# Side-chain swaps in a nanobody against dihydroneopterin aldolase

The starting design is a nanobody (VHH) that sits against the gammaproteobacterial enzyme 7,8-dihydroneopterin aldolase, using all three CDRs and part of its framework. All structures and effects on binding are computed estimates, untested by experiment.

Target sequence: MDKLQIAGLRVSAVIGVHAWERQLRQPLLIDLSLEMDATAAAASDQIDDALDYGAVARRVTELIETSSFQLIETLAESIASTVLDEFAPASITVKIDKPGAVPRAQGVSIEIKRS

Starting nanobody: QVQLQESGGGLVQPGSSLRLSCAASGFTFDYYYMMWVRQAPGKGPEWVSIIYADIDMSNYATSVKGRFSISRDNPSKTLYLQMNSLRPEDSAVYYCARDSSPYGDYSPDDDDLAYRGQGTQVTVSS

The predicted pose of the binder on its target:
């Protein structure tokens, strides 16, 4: 199965449990990896036969920008289910990087795979 | 004892700029996220901005993003808020606040506003 990757998608989100996190937006870095079959697009060289990675990025951006989850785990699950339902890849891997979330660390990340 | 002293407020016209300062003492300044919180009469507190302790990051309320800039000078233990393009709705008492735990660590029992100064008044009069 072929993979399509969207790396380093930068999105501002309301995320976290601190009182300031409920009011202020934080930057997140999102990596998406979709398992799919690229054969038809490669054979036809037609955009209509390809998975629309621009639409995936736009939809995920909108979901994150309008969300207010506390946990990055919950946000990751929401992204995965949305992409599976609306774009129907064979699978999706979602990685969310939240900078500054853990004392003395650059950040914390979660990576999930759903199919 | 945590001490925070704000200064730099005043009465200005719309479109003006002000720079707020906050002198901090009584704690290891470098370990704490620092915040600006404002409160207009008859309203609850509004977080304006936060600056992280251990990474070079800052977050802003959408109402001020692009107009306000938070900064810190760790050697002088001073927090700043540069406020540009001021609007009447920015009028409030502005408080310098320290996060309750070092490095942004969460504690459910902490009072998020327990560590703030007396505030400095900003009035933007049309």
């Amino acid at each position: 199965m072929d993979k399509l990757q969207i790396a380093g998608l930068r999105v501002s989100a309301v995320i976290g449990v601190h009182a300031w996190e409920r009011q202020l937006r934080q930057p997140l870095l999102i990596d998406l990896s979709l398992e799919m079959d690229a054969t038809a697009a490669a054979a036809s060289d037609q955009i209509d036969d390809a998975l629309d990675y621009g639409a995936v990025a736009r939809r995920v951006t909108e979901l994150i920008e309008t969300s207010s989850f506390q946990l990055i785990e919950t946000l990751a699950e929401s992204i995965a289910s949305t992409v599976l339902d609306e774009f129907a890849p064979a699978s999706i891997t979602v990685k969310i990087d939240k900078p500054g979330a853990v004392p003395r660390a650059q950040g914390v990340s979660i990576e999930i795979k759903r199919s | 004892q945590v001490q925070l002293q704000e200064s730099g407020g005043g009465l200005v016209q719309p479109g003006s700029s002000l720079r707020l300062s906050c002198a901090a003492s009584g704690f290891t300044f470098d370990y704490y996220y620092m915040m600006w919180v404002r409160q207009a009469p008859g309203k609850g507190p509004e977080w304006v901005s936060i600056i992280y302790a251990d990474i070079d990051m800052s977050n802003y309320a959408t109402s001020v993003k692009g107009r306000f800039s938070i900064s810190r000078d760790n050697p002088s233990k001073t927090l700043y808020l540069q406020m540009n393009s001021l609007r009447p709705e920015d009028s409030a008492v502005y408080y310098c606040a320290r996060d309750s735990s070092p490095y942004g660590d969460y504690s459910p029992d902490d009072d998020d506003l327990a560590y703030r100064g007396q505030g400095t008044q900003v009035t933007v009069s049309s």

Numbering is sequential along each chain and follows no antibody scheme. The target presents a helical patch around W20, which the binder surrounds with Y33, M35, W47, I50 and Y52. Alongside runs the target's P99 to Q106 stretch, mostly loop, which meets each of the CDRs. CDR3 also reaches target V17, H18 and A19. Each variant is built on the running best, initially this design.

## 1. M57→F

Binder M57, in CDR2, rests on target P27 and P99. The M57→F variant is predicted to lose affinity for the target. It yields no reliable pose, so we can only suspect that a rigid ring fits these prolines less well than flexible methionine.

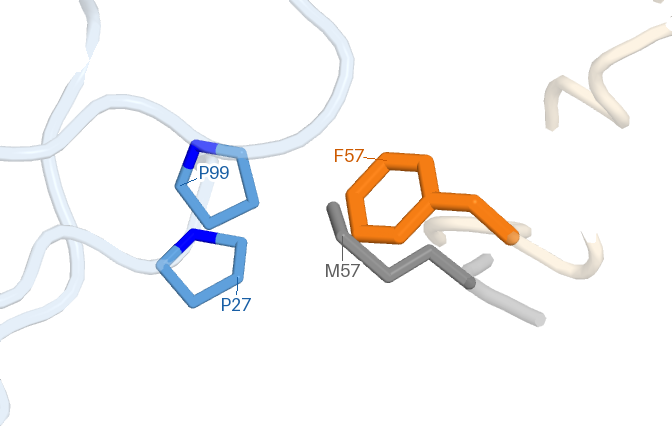
M57→F beside target P27 and P99, with the old side chain gray, the new one orange and target residues blue. These views use one predicted model apiece and draw its polar contacts as dashes; only those that persist from model to model count as bonds in the text.

## 2. Y52→I

Binder Y52, also in CDR2, lies against target W20 and G100 and hydrogen-bonds to Q26. The Y52→I variant's modeled grip is looser than before. Its placement is uncertain, but isoleucine offers neither the ring nor the hydroxyl, and either could be missed.

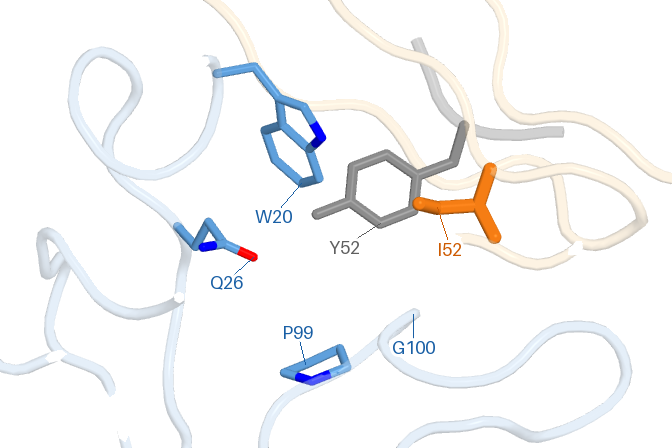
Y52→I with target W20, Q26, P99 and G100.

## 3. Y103→F

In CDR3, binder Y103 leans on target P103 and R104. No effect on affinity is expected from Y103→F, and tyrosine stays. Phenylalanine keeps the contact with target P103 but lets go of R104, suggesting that the hydroxyl adds little in this setting.

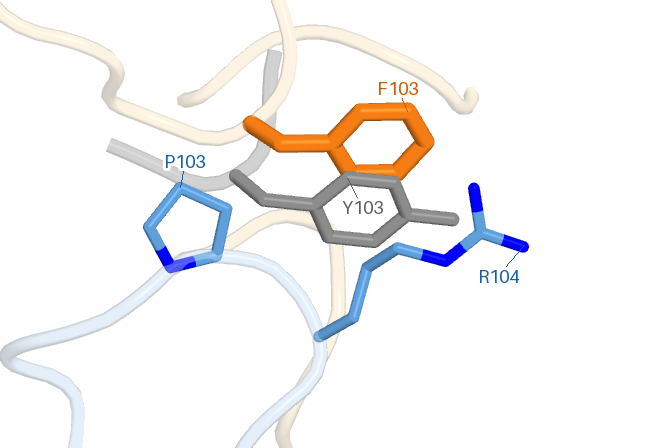
Y103→F with target P103 and R104.

## 4. I50→R + I55→L

In CDR2, binder I50 touches target W20 and L24, while binder I55 covers target P99, G100 and Q106. This variant is predicted to roughly match the affinity of the running best, and neither swap is kept.

Arginine holds on to target W20 alone, and leucine merely grazes the loop. Binder Y33 and M35 lose their contacts, while binder Y60 and T62 gain hydrogen bonds to target R25. Gains and losses may cancel.

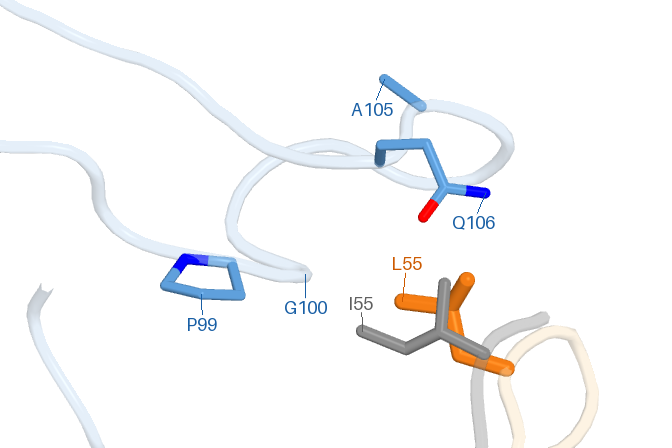
I55→L with target P99, G100, A105 and Q106.

## 5. Y52→N

Asparagine replaces the binder tyrosine that spans target W20, G100 and Q26. The Y52→N variant's predicted hold is weaker. No dependable pose emerges; asparagine can hydrogen-bond, but is probably too short to do the ring's packing.

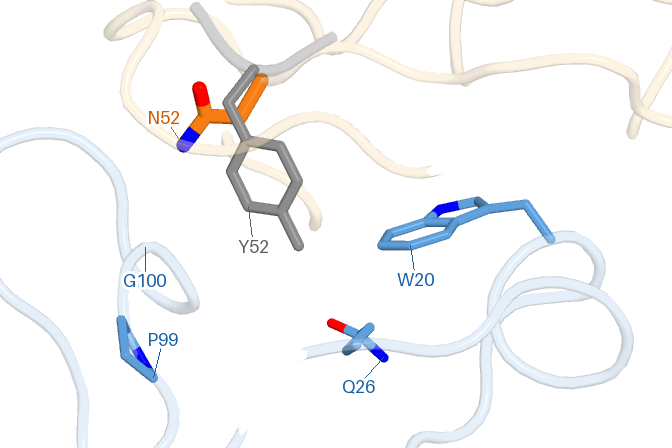
Y52→N with target W20, Q26, P99 and G100.

## 6. Y52→F + Y106→P

Binder Y52 gives up the hydroxyl it offers target Q26, and proline replaces binder Y106, which lies on target V17 and H18. The computed effect on affinity is detrimental. The complex cannot be placed with confidence, and the cause could be the missing hydroxyl, the lost CDR3 ring or proline's constraint on the backbone.

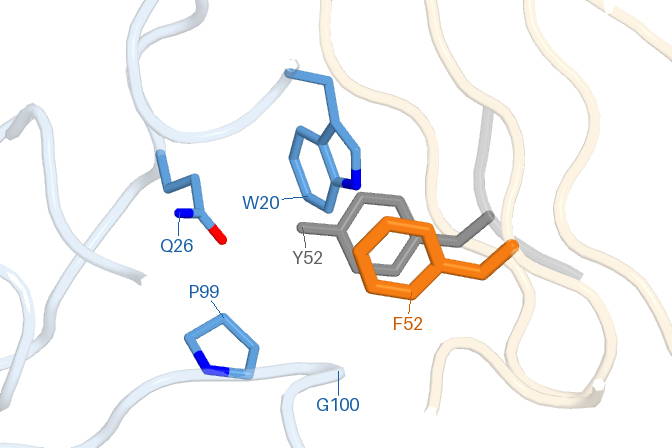
Y52→F with target W20, Q26, P99 and G100.

## 7. N59→D

Binder N59, in CDR2, sits against target L24. The N59→D variant is expected to lose affinity. There is no trustworthy pose to inspect, but with size nearly unchanged, a negative charge beside leucine is a plausible cost.

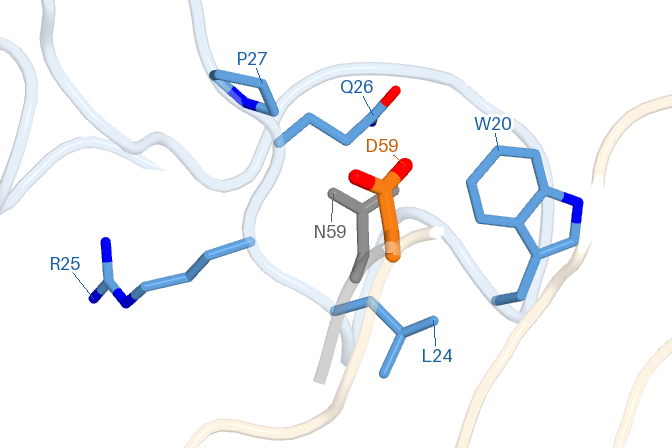
N59→D with target W20, L24, R25, Q26 and P27.

## 8. Y106→W

A larger ring replaces binder Y106 over target V17 and H18. The Y106→W variant's modeled grip is about as tight as before, so tyrosine stays. Tryptophan touches the same residues, and its extra surface apparently buys little.

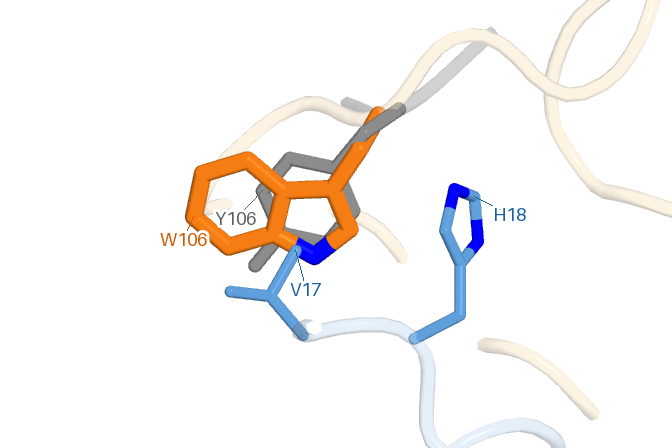
Y106→W with target V17 and H18.

## 9. Y52→W

Tryptophan takes the place of binder Y52 among target W20, Q26 and G100. The predicted effect on affinity is unfavorable. The binding geometry is unresolved, but since smaller replacements also fare worse, the site seems to suit tyrosine's particular size and hydroxyl position.

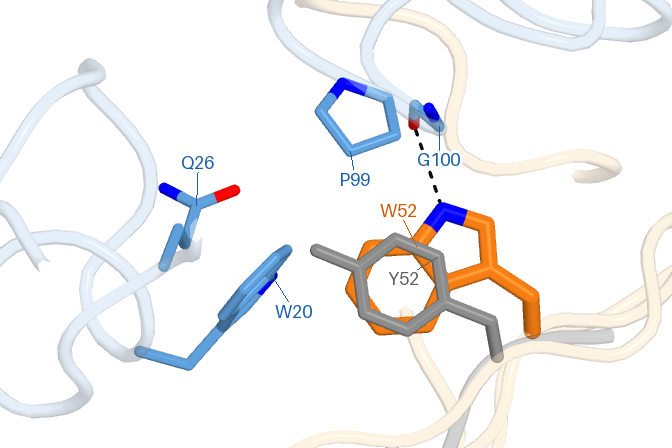
Y52→W with target W20, Q26, P99 and G100.

## 10. Y33→H + D99→E

Binder Y33, in CDR1, touches target W20 and hydrogen-bonds to the G100 backbone; binder D99, in CDR3, just brushes target H18. This variant is predicted to gain affinity and becomes the running best.

Histidine keeps the backbone bond but leaves target W20, and glutamate grazes target P103. Binder Y31 now meets target R104, and binder D112 bonds to the target's A19 backbone. A smaller ring may let CDR1 settle against the loop, though neither swap can be credited alone.

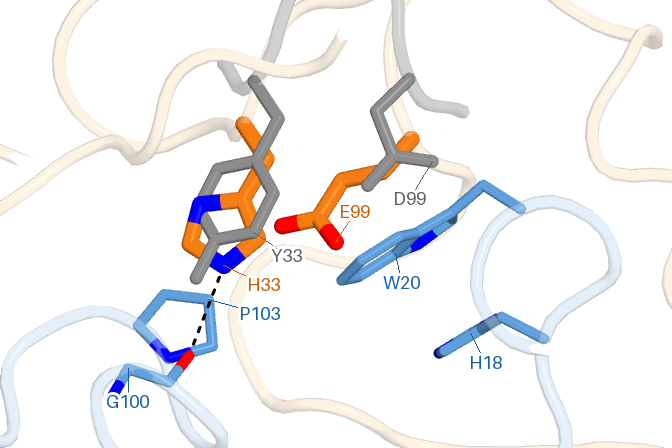
Y33→H + D99→E with target H18, W20, G100 and P103.

## 11. Y31→D

Binder Y31, in CDR1, lies along target R104 and hydrogen-bonds to it. The Y31→D variant's computed grip is tighter, and the swap is carried forward.

Aspartate stays against the arginine, probably helped by their opposite charges. Binder A53 gains contact with target P103, and binder P102 forms a backbone-to-backbone hydrogen bond with target R104, while binder D54 loses its bond to that backbone.

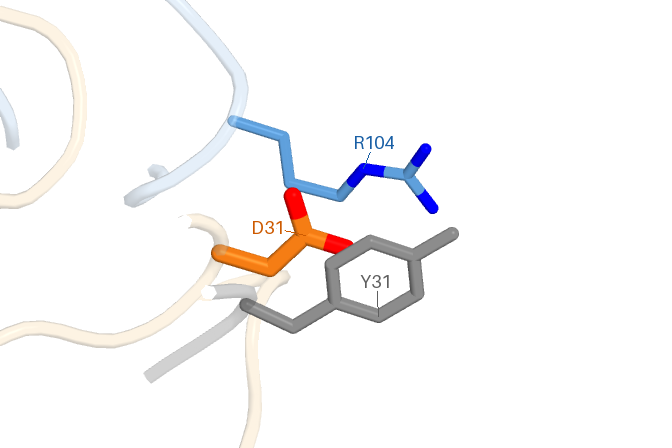
Y31→D with target R104.

## 12. D105→T

In the running best, binder D105 of CDR3 only skims target H18. The expected effect of D105→T on affinity is detrimental. Threonine finds no stable target partner, and binder D31 and H33 lose packing against the target loop. The cost looks indirect, perhaps through the shape of CDR3.

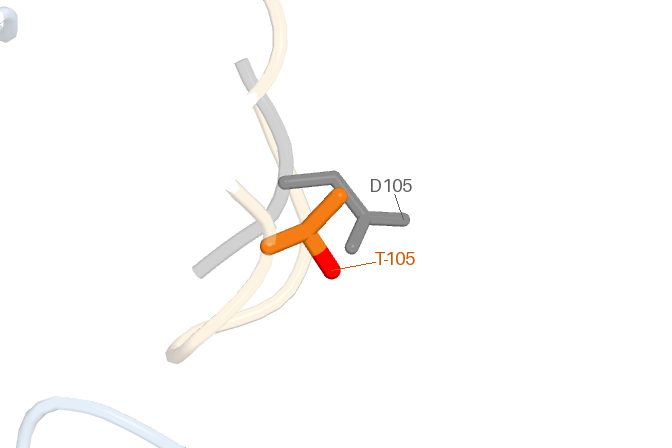
D105→T, with no target residue near enough to draw.

## 13. D31→N

Binder D31, resting on target R104, becomes its neutral amide. The D31→N variant is predicted to lose affinity. Asparagine hardly reaches the arginine, and binder H33 and A53 come away from target P103. As aspartate outranks both tyrosine and the similarly sized asparagine, charge is its likely advantage.

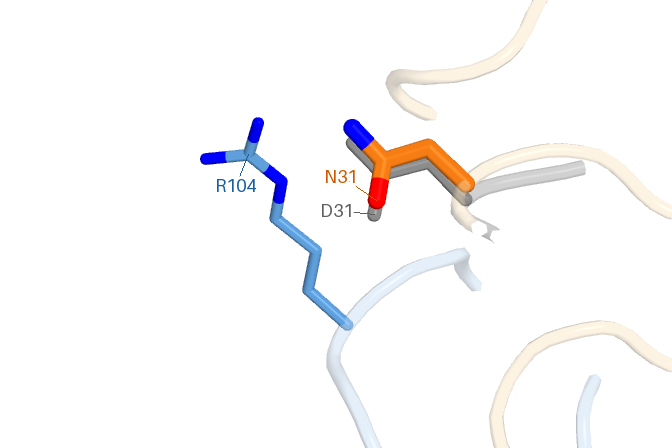
D31→N with target R104.

## 14. H33→W + G104→Y

Binder H33 contacts target G100 and P103, bonding to the G100 backbone, while the backbone of binder G104 bonds to target H18. This variant's modeled grip is far looser than before.

Tryptophan lies against target W20, G100 and A101, and tyrosine glances off target V102, but neither retains the old hydrogen bond. Bulk at either position may spoil the close fit; their shares cannot be separated.

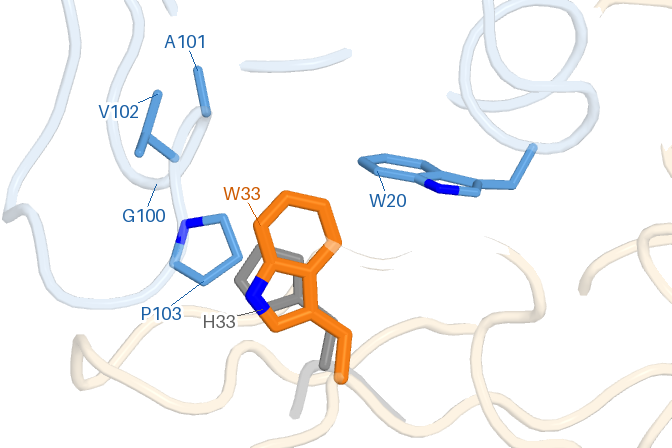
H33→W with target W20, G100, A101, V102 and P103.

## 15. M57→V

Binder M57 still bridges target P27 and P99. The computed effect of M57→V on affinity is harmful. Valine reaches only P27, and nearby packing on target P103 and R104 thins. Given the phenylalanine result, length and flexibility both seem useful here.

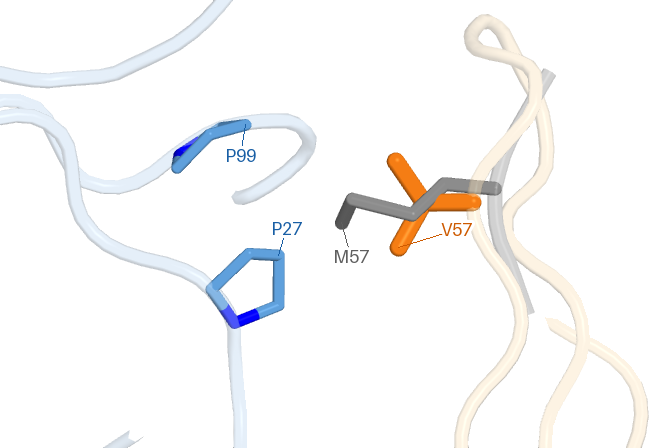
M57→V with target P27 and P99.

## 16. D54→T

Binder D54, in CDR2, rests against target R104. The D54→T variant is predicted to gain affinity and becomes the running best. Threonine hydrogen-bonds to the target's P103 backbone and touches A105, while binder I55 regains target G100. A hydroxyl paired with a methyl probably suits this mix of backbone and small nonpolar surface better than a carboxylate does.

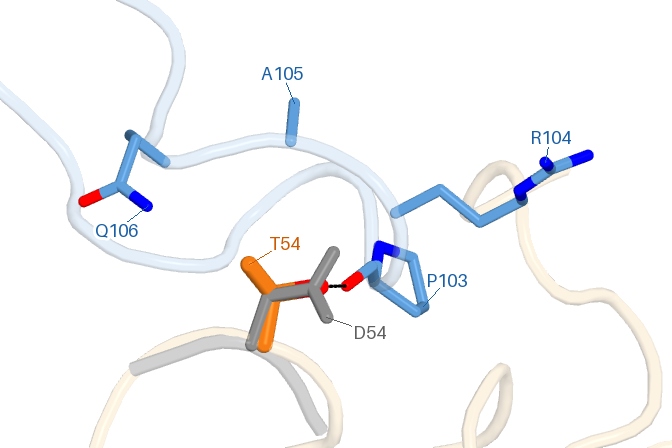
D54→T with target P103, R104, A105 and Q106.

## What this target wants

The best design overall carries Y31→D + Y33→H + D54→T + D99→E. Its predicted binding ranks far above the start's, and its interface is modeled with confidence.

Final nanobody: QVQLQESGGGLVQPGSSLRLSCAASGFTFDDYHMMWVRQAPGKGPEWVSIIYATIDMSNYATSVKGRFSISRDNPSKTLYLQMNSLRPEDSAVYYCARESSPYGDYSPDDDDLAYRGQGTQVTVSS

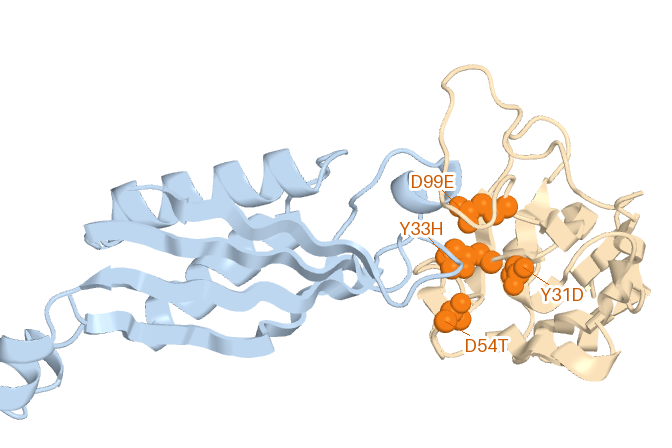
The whole final complex, with the target pale blue, the binder pale orange and side chains that differ from the start as orange spheres.

Around target W20 and L24, the predictions favor a hydrophobic, aromatic surface, supplied by binder M35, W47, I50 and Y52, although M35 and W47 are never varied. Tyrosine is preferred at binder 52 and flexible methionine at 57. Binder 103 and 106 each tolerate the other aromatic ring tried.

Along the target loop, they favor compact polar side chains. In the final model, binder D31 makes a salt bridge with target R104, while binder H33 and T54 bond to the target backbone at G100 and P103. Binder E99, introduced only together with H33, hydrogen-bonds to target W20.

On the binder, the predictions argue against replacing Y52, removing the charge at 31, adding a negative one at 59, putting threonine at 105, or enlarging 33 and 104 together.